Biochemist: The site on this nucleotidyltransferase domain-containing protein from Arcicella mixes greasy and aromatic helical side chains with an exposed strand and charged loops. How does a nanobody cover the nonpolar surface while satisfying the polar groups?

The target sequence is: MVDKAFIIKDFTETMKNHYGDRLSKIILYGSYARGDFNEESDIDFLVLLNDEEVRTSKEILNTYKLLYHLTLENNIEISLSAASQKKYELATKAFYRFIKNEGITVYE

The starting nanobody is: QVQLQESGGGLVQAGGSLRLSCAASGRSIVILMNGWYRQAPGKERELVATIDIGGIINYADSVRGRFTIARDNAKNTVYLQMNSLNPEDTAVYYCNANILDRRTEIARLYWGQGTQVTVSS

Co-folded model of the target and the binder:
């Protein structure tokens, strides 16, 4: 049984503790945002940072242990990506437009 | 997309050895962390060993000195060498991997299907 609200809270507190003032927003997207998830669905998060430039691979290298533990503690597969808030707002590429259409801001 | 495939399980007598393998499939991936876990009948899944991208290794106390985790980055494969096996090591062994997909720039944890290890006395 997946507790969506608990997972969102746990993820959000973990990112707040890690990023502090760098953290701008967290967006839930995918099946959990749409409401059509099942027991095998990932819960998808995009972390937006206040940094002017964000290298997604660097941010993931800095947070992968946190993601690993979050996934195990919640017994659900969690996906993580990171981007600059500013570049996200200006972006037109399909992935970000998809998230802008369906995503739910769970922290701001 | 990305999949993990375990192999190397089986039946072995106490005192024997087995080597488990876990190969990650996929293009343009970065393995951030690998783990081996095991679950015996009627018990919760427990940590056996982890190795991260920097090569830092952790072992459960129950396997320290007997089991060795190692990784072949060229093959995206992690191994678990299990020596001096005893019946208490009987379990389904699962690998996992925290993987960044460079194309999508998304990281997530993947699990294998598990491989049975049975140690007879």
């Amino acid at each position: 049984m997946v507790d969506k609200a608990f997972i969102i809270k746990d993820f959000t507190e973990t990112m707040k503790n890690h990023y502090g003032d760098r953290l701008s927003k967290i967006i839930l997207y995918g099946s959990y945002a749409r409401g059509d998830f099942n027991e095998e669905s990932d819960i998808d998060f995009l972390v937006l940072l206040n940094d002017e430039e964000v290298r997604t691979s660097k941010e993931i290298l800095n947070t992968y242990k946190l993601l690993y533990h979050l996934t195990l503690e919640n017994n659900i597969e969690i996906s993580l990506s990171a981007a600059s808030q500013k570049k996200y707002e200006l972006a037109t590429k399909a992935f970000y437009r998809f998230i802008k259409n369906e995503g739910i801001t769970v922290y701001e | 997309q990305v999949q993990l495939q375990e192999s190397g399980g089986g039946l072995v007598q106490a005192g024997g050895s087995l080597r488990l393998s876990c190969a990650a499939s996929g293009r343009s991936i970065v393995i951030l962390m690998n783990g081996w876990y095991r679950q015996a009948p009627g018990k919760e899944r427990e940590l056996v060993a982890t190795i991260d991208i920097g090569g830092i290794i952790n072992y459960a106390d129950s396997v320290r000195g007997r089991f060795t985790i190692a990784r072949d980055n060229a093959k995206n494969t992690v191994y678990l060498q299990m020596n001096s096996l005893n019946p208490e090591d009987t379990a389904v062994y699962y690998c996992n991997a925290n993987i960044l997909d460079r194309r999508t720039e998304i990281a997530r944890l993947y699990w294998g299907q598990g491989t049975q290890v049975t140690v007879s006395s």

Structural biologist: We can take it change by change, comparing each variant with the template, meaning the best design so far. All structures and outcomes here are model predictions, plausible but unverified. Numbering is sequential along each chain, with no antibody scheme.

Biochemist: Can changing the binder's leucine 109 to serine be regarded as beneficial?

Structural biologist: No, it is predicted to be detrimental. In CDR3, Leu109 rests against the target's Tyr68, Thr71 and Leu72. The variant has no reliable pose, but serine is presumably too small and polar to cover that patch.

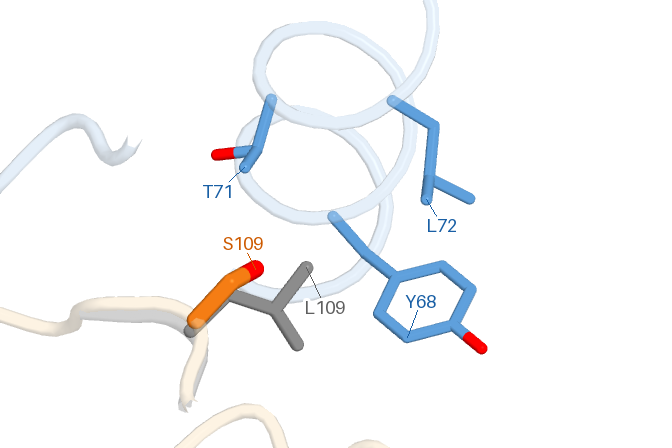
Leucine 109 to serine on the template's pose, with the old side chain gray, the new one orange and target Tyr68, Thr71 and Leu72 blue. Here and below, any dashes link polar atoms that lie close in one sampled model; some don't hold up in repeat predictions, and the text doesn't count them.

Biochemist: Does the threonine 50 to valine variant still hold onto the target as well?

Structural biologist: No, it is expected to hold on less well. This CDR2 threonine touches the target's Tyr68. Valine has nearly the same shape, so the hydroxyl may matter, but the contacts don't show how, and the variant's placement is uncertain.

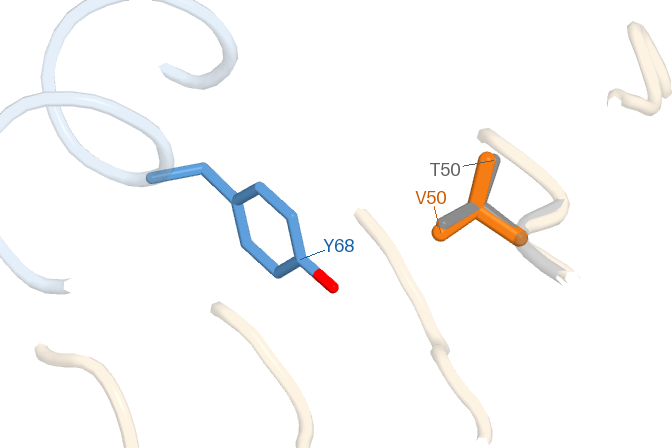
Threonine 50 to valine on the template's pose, beside target Tyr68.

Biochemist: After arginine 108 to glutamate, does the binder bind more or less avidly?

Structural biologist: Far less avidly, the model suggests. Arg108 in CDR3 lies against the target's Ser79 and forms a salt bridge with its Asp42. No dependable pose emerges for glutamate, which would probably bring like charges together.

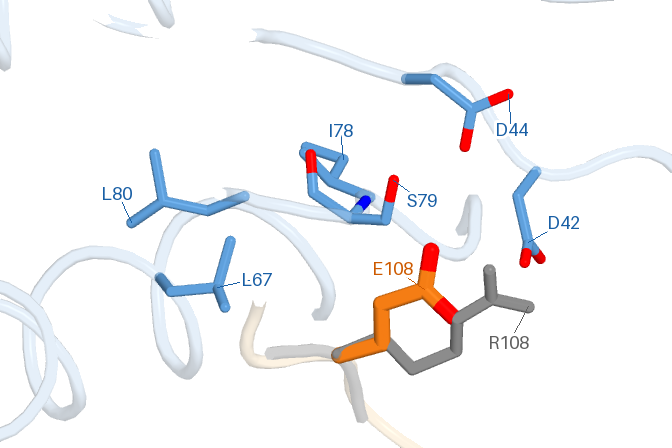
Arginine 108 to glutamate on the template's pose, near target Asp42, Asp44 and Ser79.

Biochemist: After glutamate 105 to serine, how well does it bind?

Structural biologist: Less well than before, by prediction. This CDR3 glutamate leans on the target's Thr56, while its backbone hydrogen-bonds to target Ser81. The variant's pose is unresolved. Serine offers the same backbone, so I suspect the missing reach or charge.

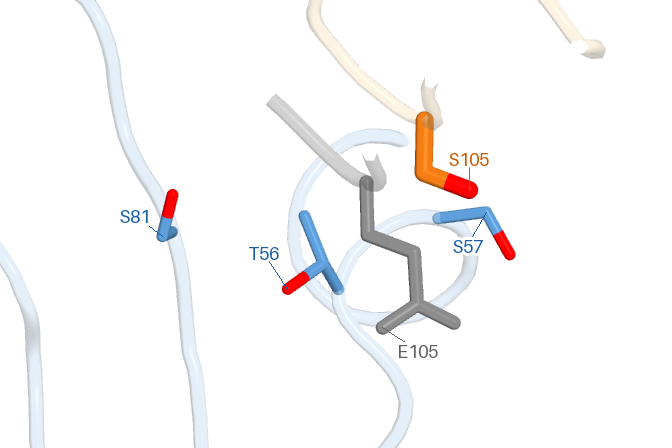
Glutamate 105 to serine, with target Thr56, Ser57 and Ser81.

Biochemist: How would leucine 32 to isoleucine change engagement?

Structural biologist: It weakens predicted engagement. Leu32 in CDR1 nestles against the target's Ile60, Leu61 and Tyr64. Isoleucine is just as greasy but branches nearer the backbone, so shape may matter, though the model cannot place this variant with confidence.

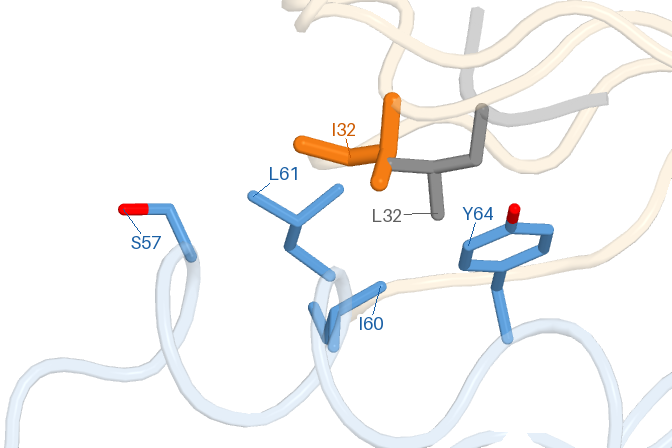
Leucine 32 to isoleucine, with target Ile60, Leu61 and Tyr64.

Biochemist: Is alanine 107 to threonine beneficial?

Structural biologist: No, it is computed to be highly detrimental. Ala107 in CDR3 touches the target's Ile60 and shares a backbone-to-backbone hydrogen bond with target Leu80. There is no trustworthy new pose, but such a close approach may leave little room beyond a methyl group.

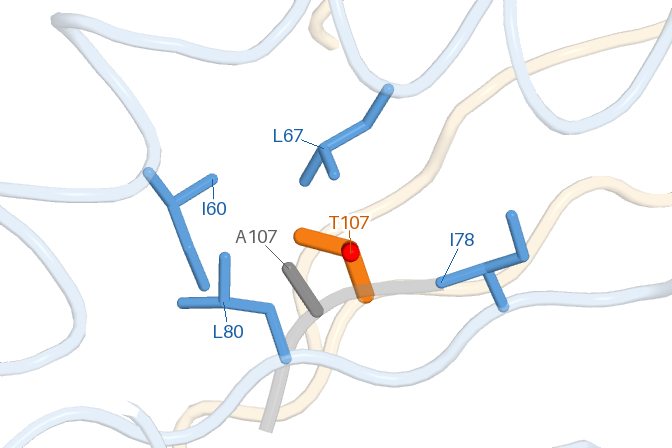
Alanine 107 to threonine, with target Ile60, Leu67, Ile78 and Leu80.

Biochemist: Does the leucine 32 to valine variant hold on as well as the template?

Structural biologist: No, its predicted hold is weaker. Its pose is uncertain too. Valine branches early like isoleucine and is shorter, so it may not match leucine's fit against the target's Ile60, Leu61 and Tyr64.

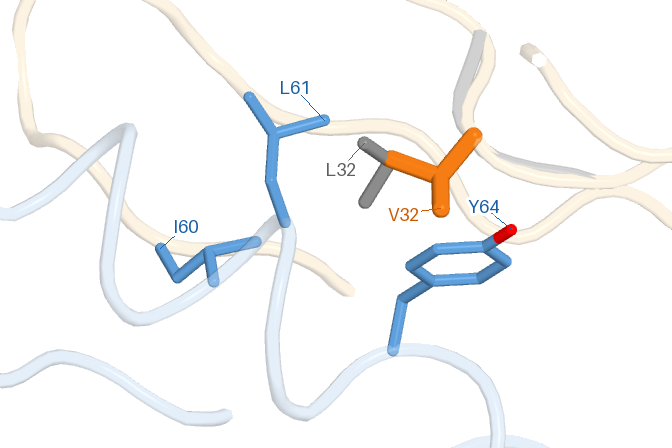
Leucine 32 to valine on the template's pose, with target Ile60, Leu61 and Tyr64.

Biochemist: With leucine 109 to glutamine, is binding more or less avid?

Structural biologist: Much less avid in the model, with no settled pose. Glutamine has more bulk than serine yet also loses ground, which suggests that the target's Tyr68, Thr71 and Leu72 prefer a nonpolar partner.

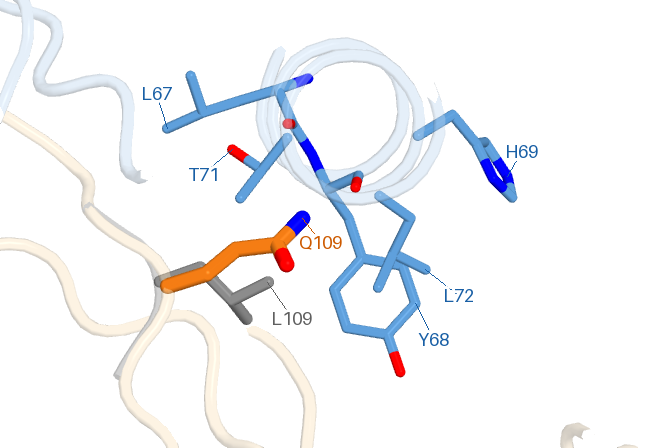
Leucine 109 to glutamine on the template's pose, near target Tyr68, Thr71 and Leu72.

Biochemist: How well does it bind after glutamate 105 to glycine?

Structural biologist: Far less well, the prediction says, and its placement is unclear. Glycine leaves no side chain to meet the target's Thr56, and its flexibility may also loosen the backbone that bonds to target Ser81.

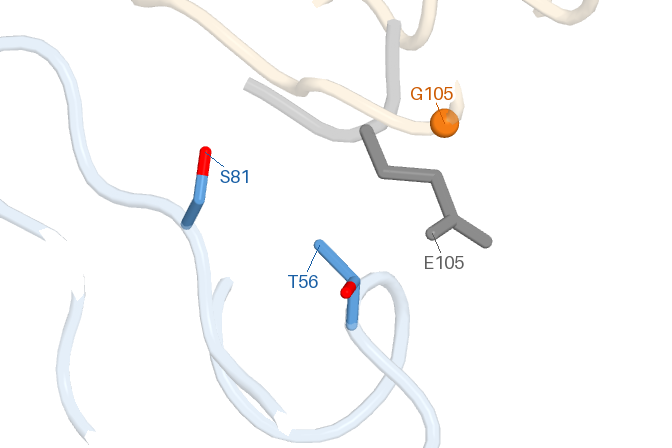
Glutamate 105 to glycine, with target Thr56 and Ser81.

Biochemist: How would asparagine 98 to leucine affect engagement?

Structural biologist: It greatly strengthens predicted engagement, and this variant becomes the template. Asn98 in CDR3 hydrogen-bonds to the backbone of the target's Tyr64, whereas leucine settles against target Ile60 and Tyr64. Covering nonpolar surface seems worth more here than that bond. Neighbours adjust as well: the binder's Tyr37 switches its hydrogen bond from target Tyr68 to Tyr64, and the binder's Met33 trades target Tyr68 for Leu61.

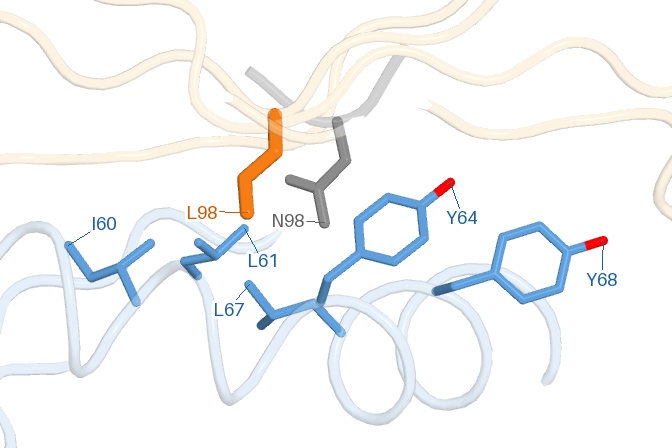
Asparagine 98 to leucine, with target Ile60, Tyr64, Leu67 and Tyr68.

Biochemist: Can arginine 103 to valine be regarded as beneficial?

Structural biologist: No, it is predicted to be inconsequential, so arginine stays. Neither side chain at this CDR3 position makes lasting contact with the target, which probably explains the tolerance.

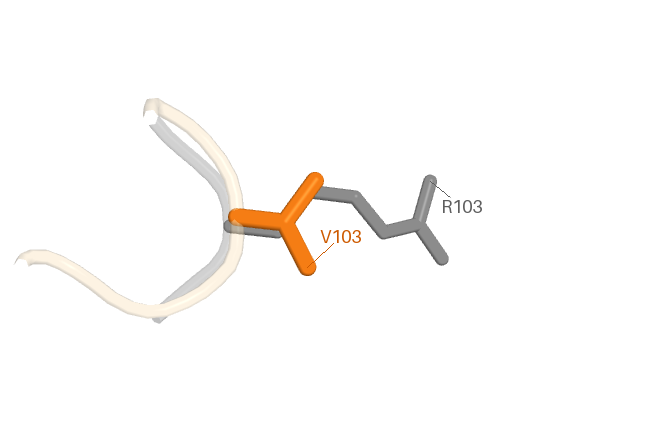
Arginine 103 to valine, with no target residue close enough to draw.

Biochemist: Does the methionine 33 to serine variant keep its hold?

Structural biologist: No, it is expected to hold on far less well. Met33 in CDR1 spans the target's Leu61 and Tyr64, while serine reaches only Tyr64. The binder's Tyr37 and Asn96 also lose their hydrogen bonds to that tyrosine, so the long, nonpolar methionine may support the surrounding fit.

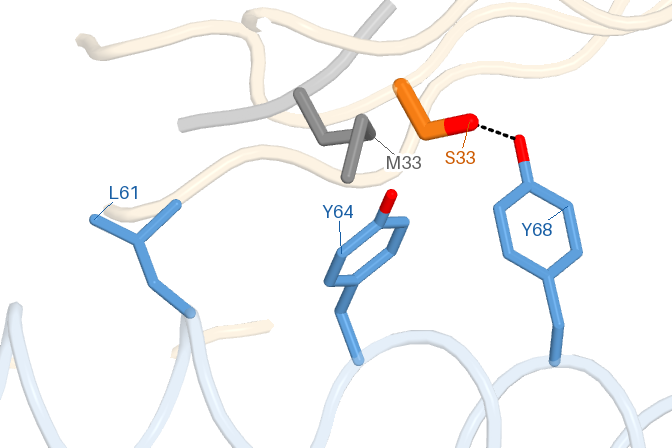
Methionine 33 to serine, with target Leu61, Tyr64 and Tyr68.

Biochemist: After leucine 98 to histidine, does it bind more or less avidly?

Structural biologist: Far less avidly, according to the model. The pose shifts, and histidine meets the target's Leu67 and Tyr68 instead of Ile60 and Tyr64. Like asparagine, it is polar, and it probably suits this greasy stretch less than leucine does.

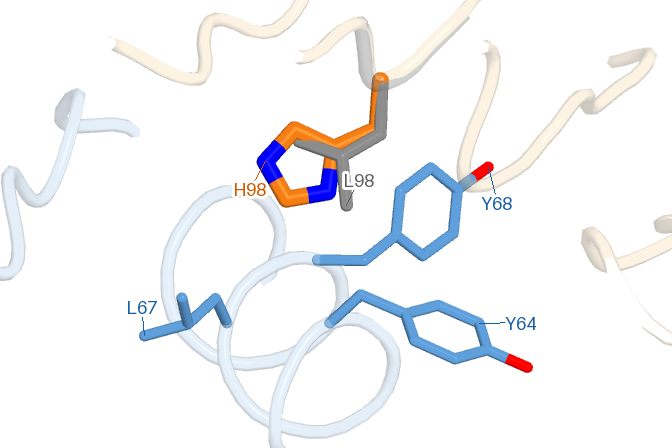
Leucine 98 to histidine, with the old binder laid onto the new pose beside target Tyr64, Leu67 and Tyr68.

Biochemist: After threonine 104 to isoleucine, how well does it bind?

Structural biologist: Better than before, by prediction, so the template now carries Leu98 and Ile104. In CDR3, Thr104 only grazes the target's Ser81 and Phe95, and isoleucine has no consistent contact. Elsewhere, the binder's Met33 and Tyr37 return to target Tyr68, and the binder's Leu32 leaves target Ser57 and Ile60 for Tyr64. The effect may be indirect; these contacts don't explain it.

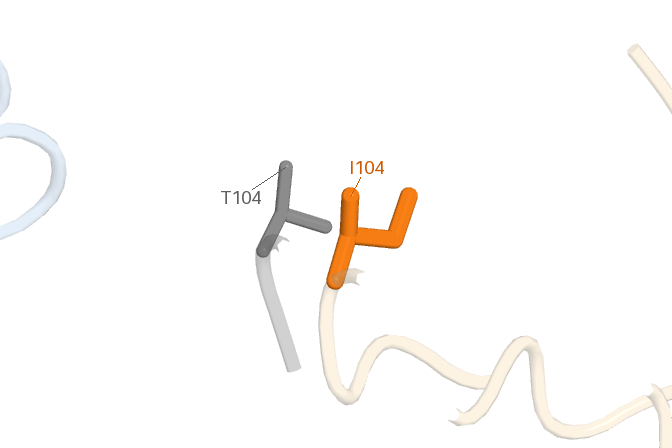
Threonine 104 to isoleucine, with no target residue close enough to draw.

Biochemist: What would alanine 107 to lysine do to engagement?

Structural biologist: It weakens computed engagement. Lysine keeps contact with the target's Ile60, reaches its Leu67, forms a salt bridge with its Glu77 and hydrogen-bonds to its Ile78 backbone. However, the backbone bond to target Leu80 disappears, as does the one from the binder's Glu105 to target Ser81. The extra length apparently disturbs the loop's seating along the strand.

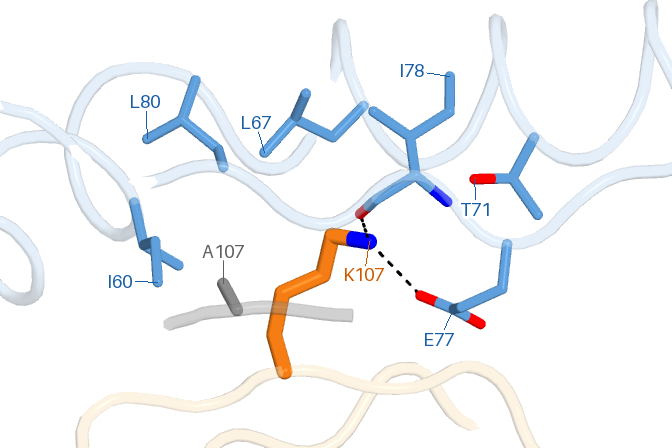
Alanine 107 to lysine, with target Ile60, Leu67, Glu77, Ile78 and Leu80.

Biochemist: Would leucine 32 to arginine be beneficial?

Structural biologist: No, it is predicted to be severely detrimental. In this template, Leu32 lies against the target's Tyr64. Arginine finds no stable partner, and the binder adopts a different pose. A long, charged side chain probably cannot reproduce leucine's nonpolar fit.

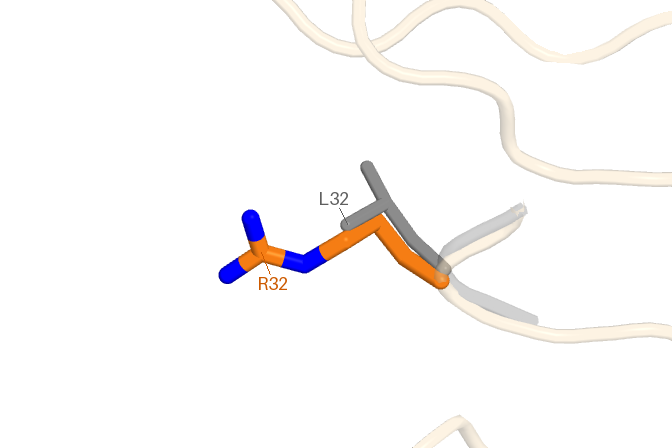
Leucine 32 to arginine, with the old binder laid onto the new pose and no target residue close enough to draw.

Biochemist: Does the isoleucine 53 to valine variant still hold on as well?

Structural biologist: Yes, about as well in the model, and the template keeps isoleucine. Both side chains at this CDR2 position touch the target's Tyr64, so the extra carbon seems dispensable.

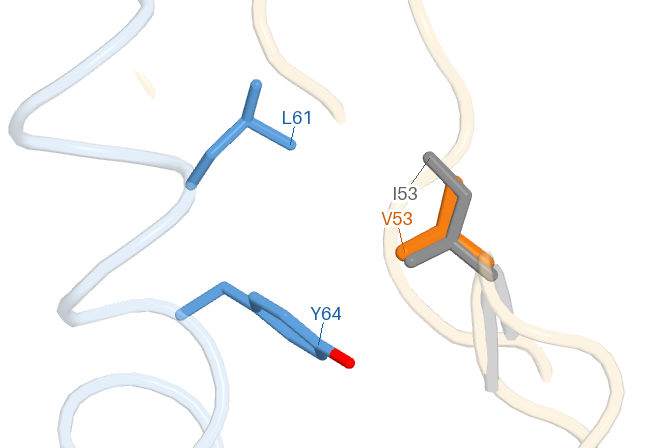
Isoleucine 53 to valine, with target Leu61 and Tyr64.

Biochemist: Is binding more or less avid after alanine 107 to leucine?

Structural biologist: Much less avid, the model indicates. Leucine preserves the backbone bond to the target's Leu80 and extends contact from target Ile60 to Tyr64 and Leu67. Yet the binder's Leu100 loses touch with target Ser57, and the binder's Arg108 no longer rests on target Glu77. Threonine, lysine and leucine all trail alanine, so crowding is the likeliest shared cause.

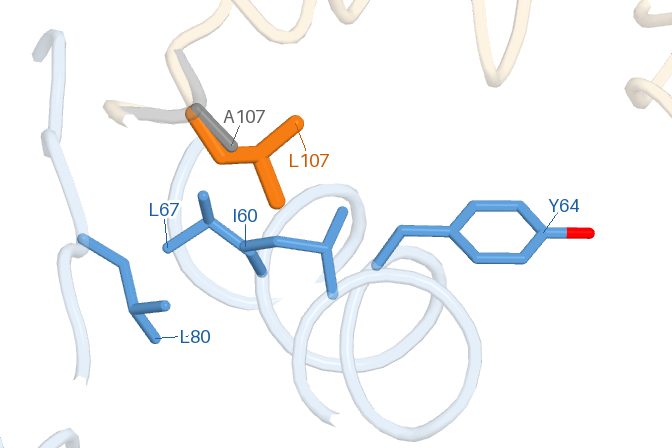
Alanine 107 to leucine, with target Ile60, Tyr64, Leu67 and Leu80.

Biochemist: How well does it bind after arginine 102 to glutamine?

Structural biologist: About as well as before, by prediction, so the change is not kept. Arg102 in CDR3 merely brushes the target's Ser57 and glutamine makes no persistent contact, so there seems little to lose.

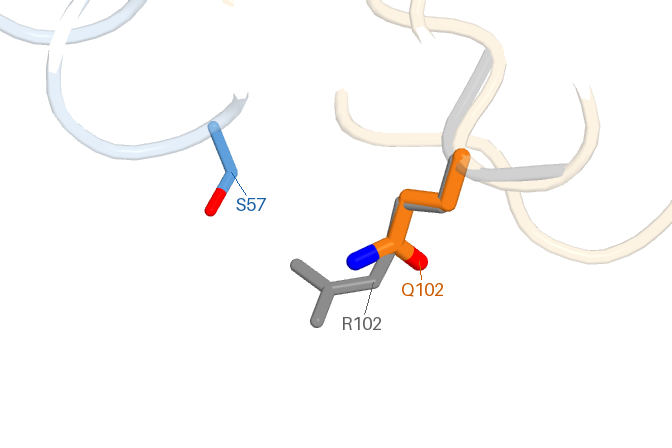
Arginine 102 to glutamine, near target Ser57.

Biochemist: Which design comes out best overall?

Structural biologist: The one combining asparagine 98 to leucine with threonine 104 to isoleucine. It is predicted to bind far better than the starting nanobody, with a confidently modelled interface.

Its sequence is: QVQLQESGGGLVQAGGSLRLSCAASGRSIVILMNGWYRQAPGKERELVATIDIGGIINYADSVRGRFTIARDNAKNTVYLQMNSLNPEDTAVYYCNALILDRRIEIARLYWGQGTQVTVSS

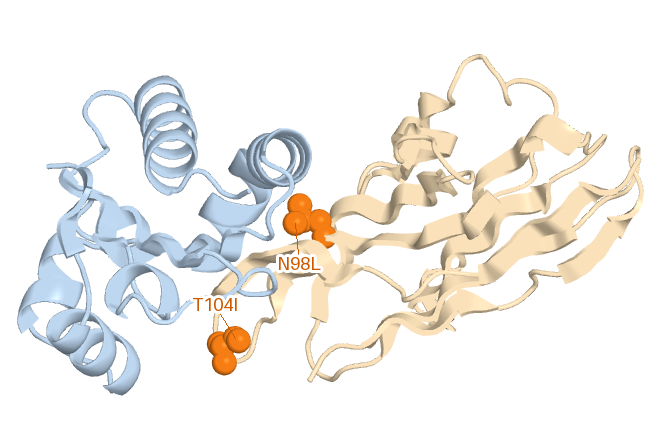
The final complex, with the target pale blue, the binder pale orange and the changed side chains as orange spheres.

Biochemist: So what does this target want from a binder?

Structural biologist: The predictions favor well-fitted nonpolar side chains around the target's Tyr64, Leu67, Tyr68 and Leu72, supplied by the binder's Leu32, Met33, Leu98 and Leu109. The binder's Tyr37 and Asn96 add hydrogen bonds to target Tyr68, and threonine is preferred to valine at binder position 50.

Along the target's strand, they favor a small residue at binder position 107, where alanine bonds through its backbone to target Leu80. On either side, charges are complementary: in the final model, the binder's Arg108 pairs with target Asp42 and Glu77, and its Glu105 with target Lys93. Isoleucine is favored at binder position 104 for unclear reasons, while positions 53, 102 and 103 tolerate the changes tried.

In the binder, the predictions argue against polar replacements at 32, 33, 98 and 109, early branching at 32, shortening 105, reversing the charge at 108 and adding bulk at 107, even when that bulk brings new contacts.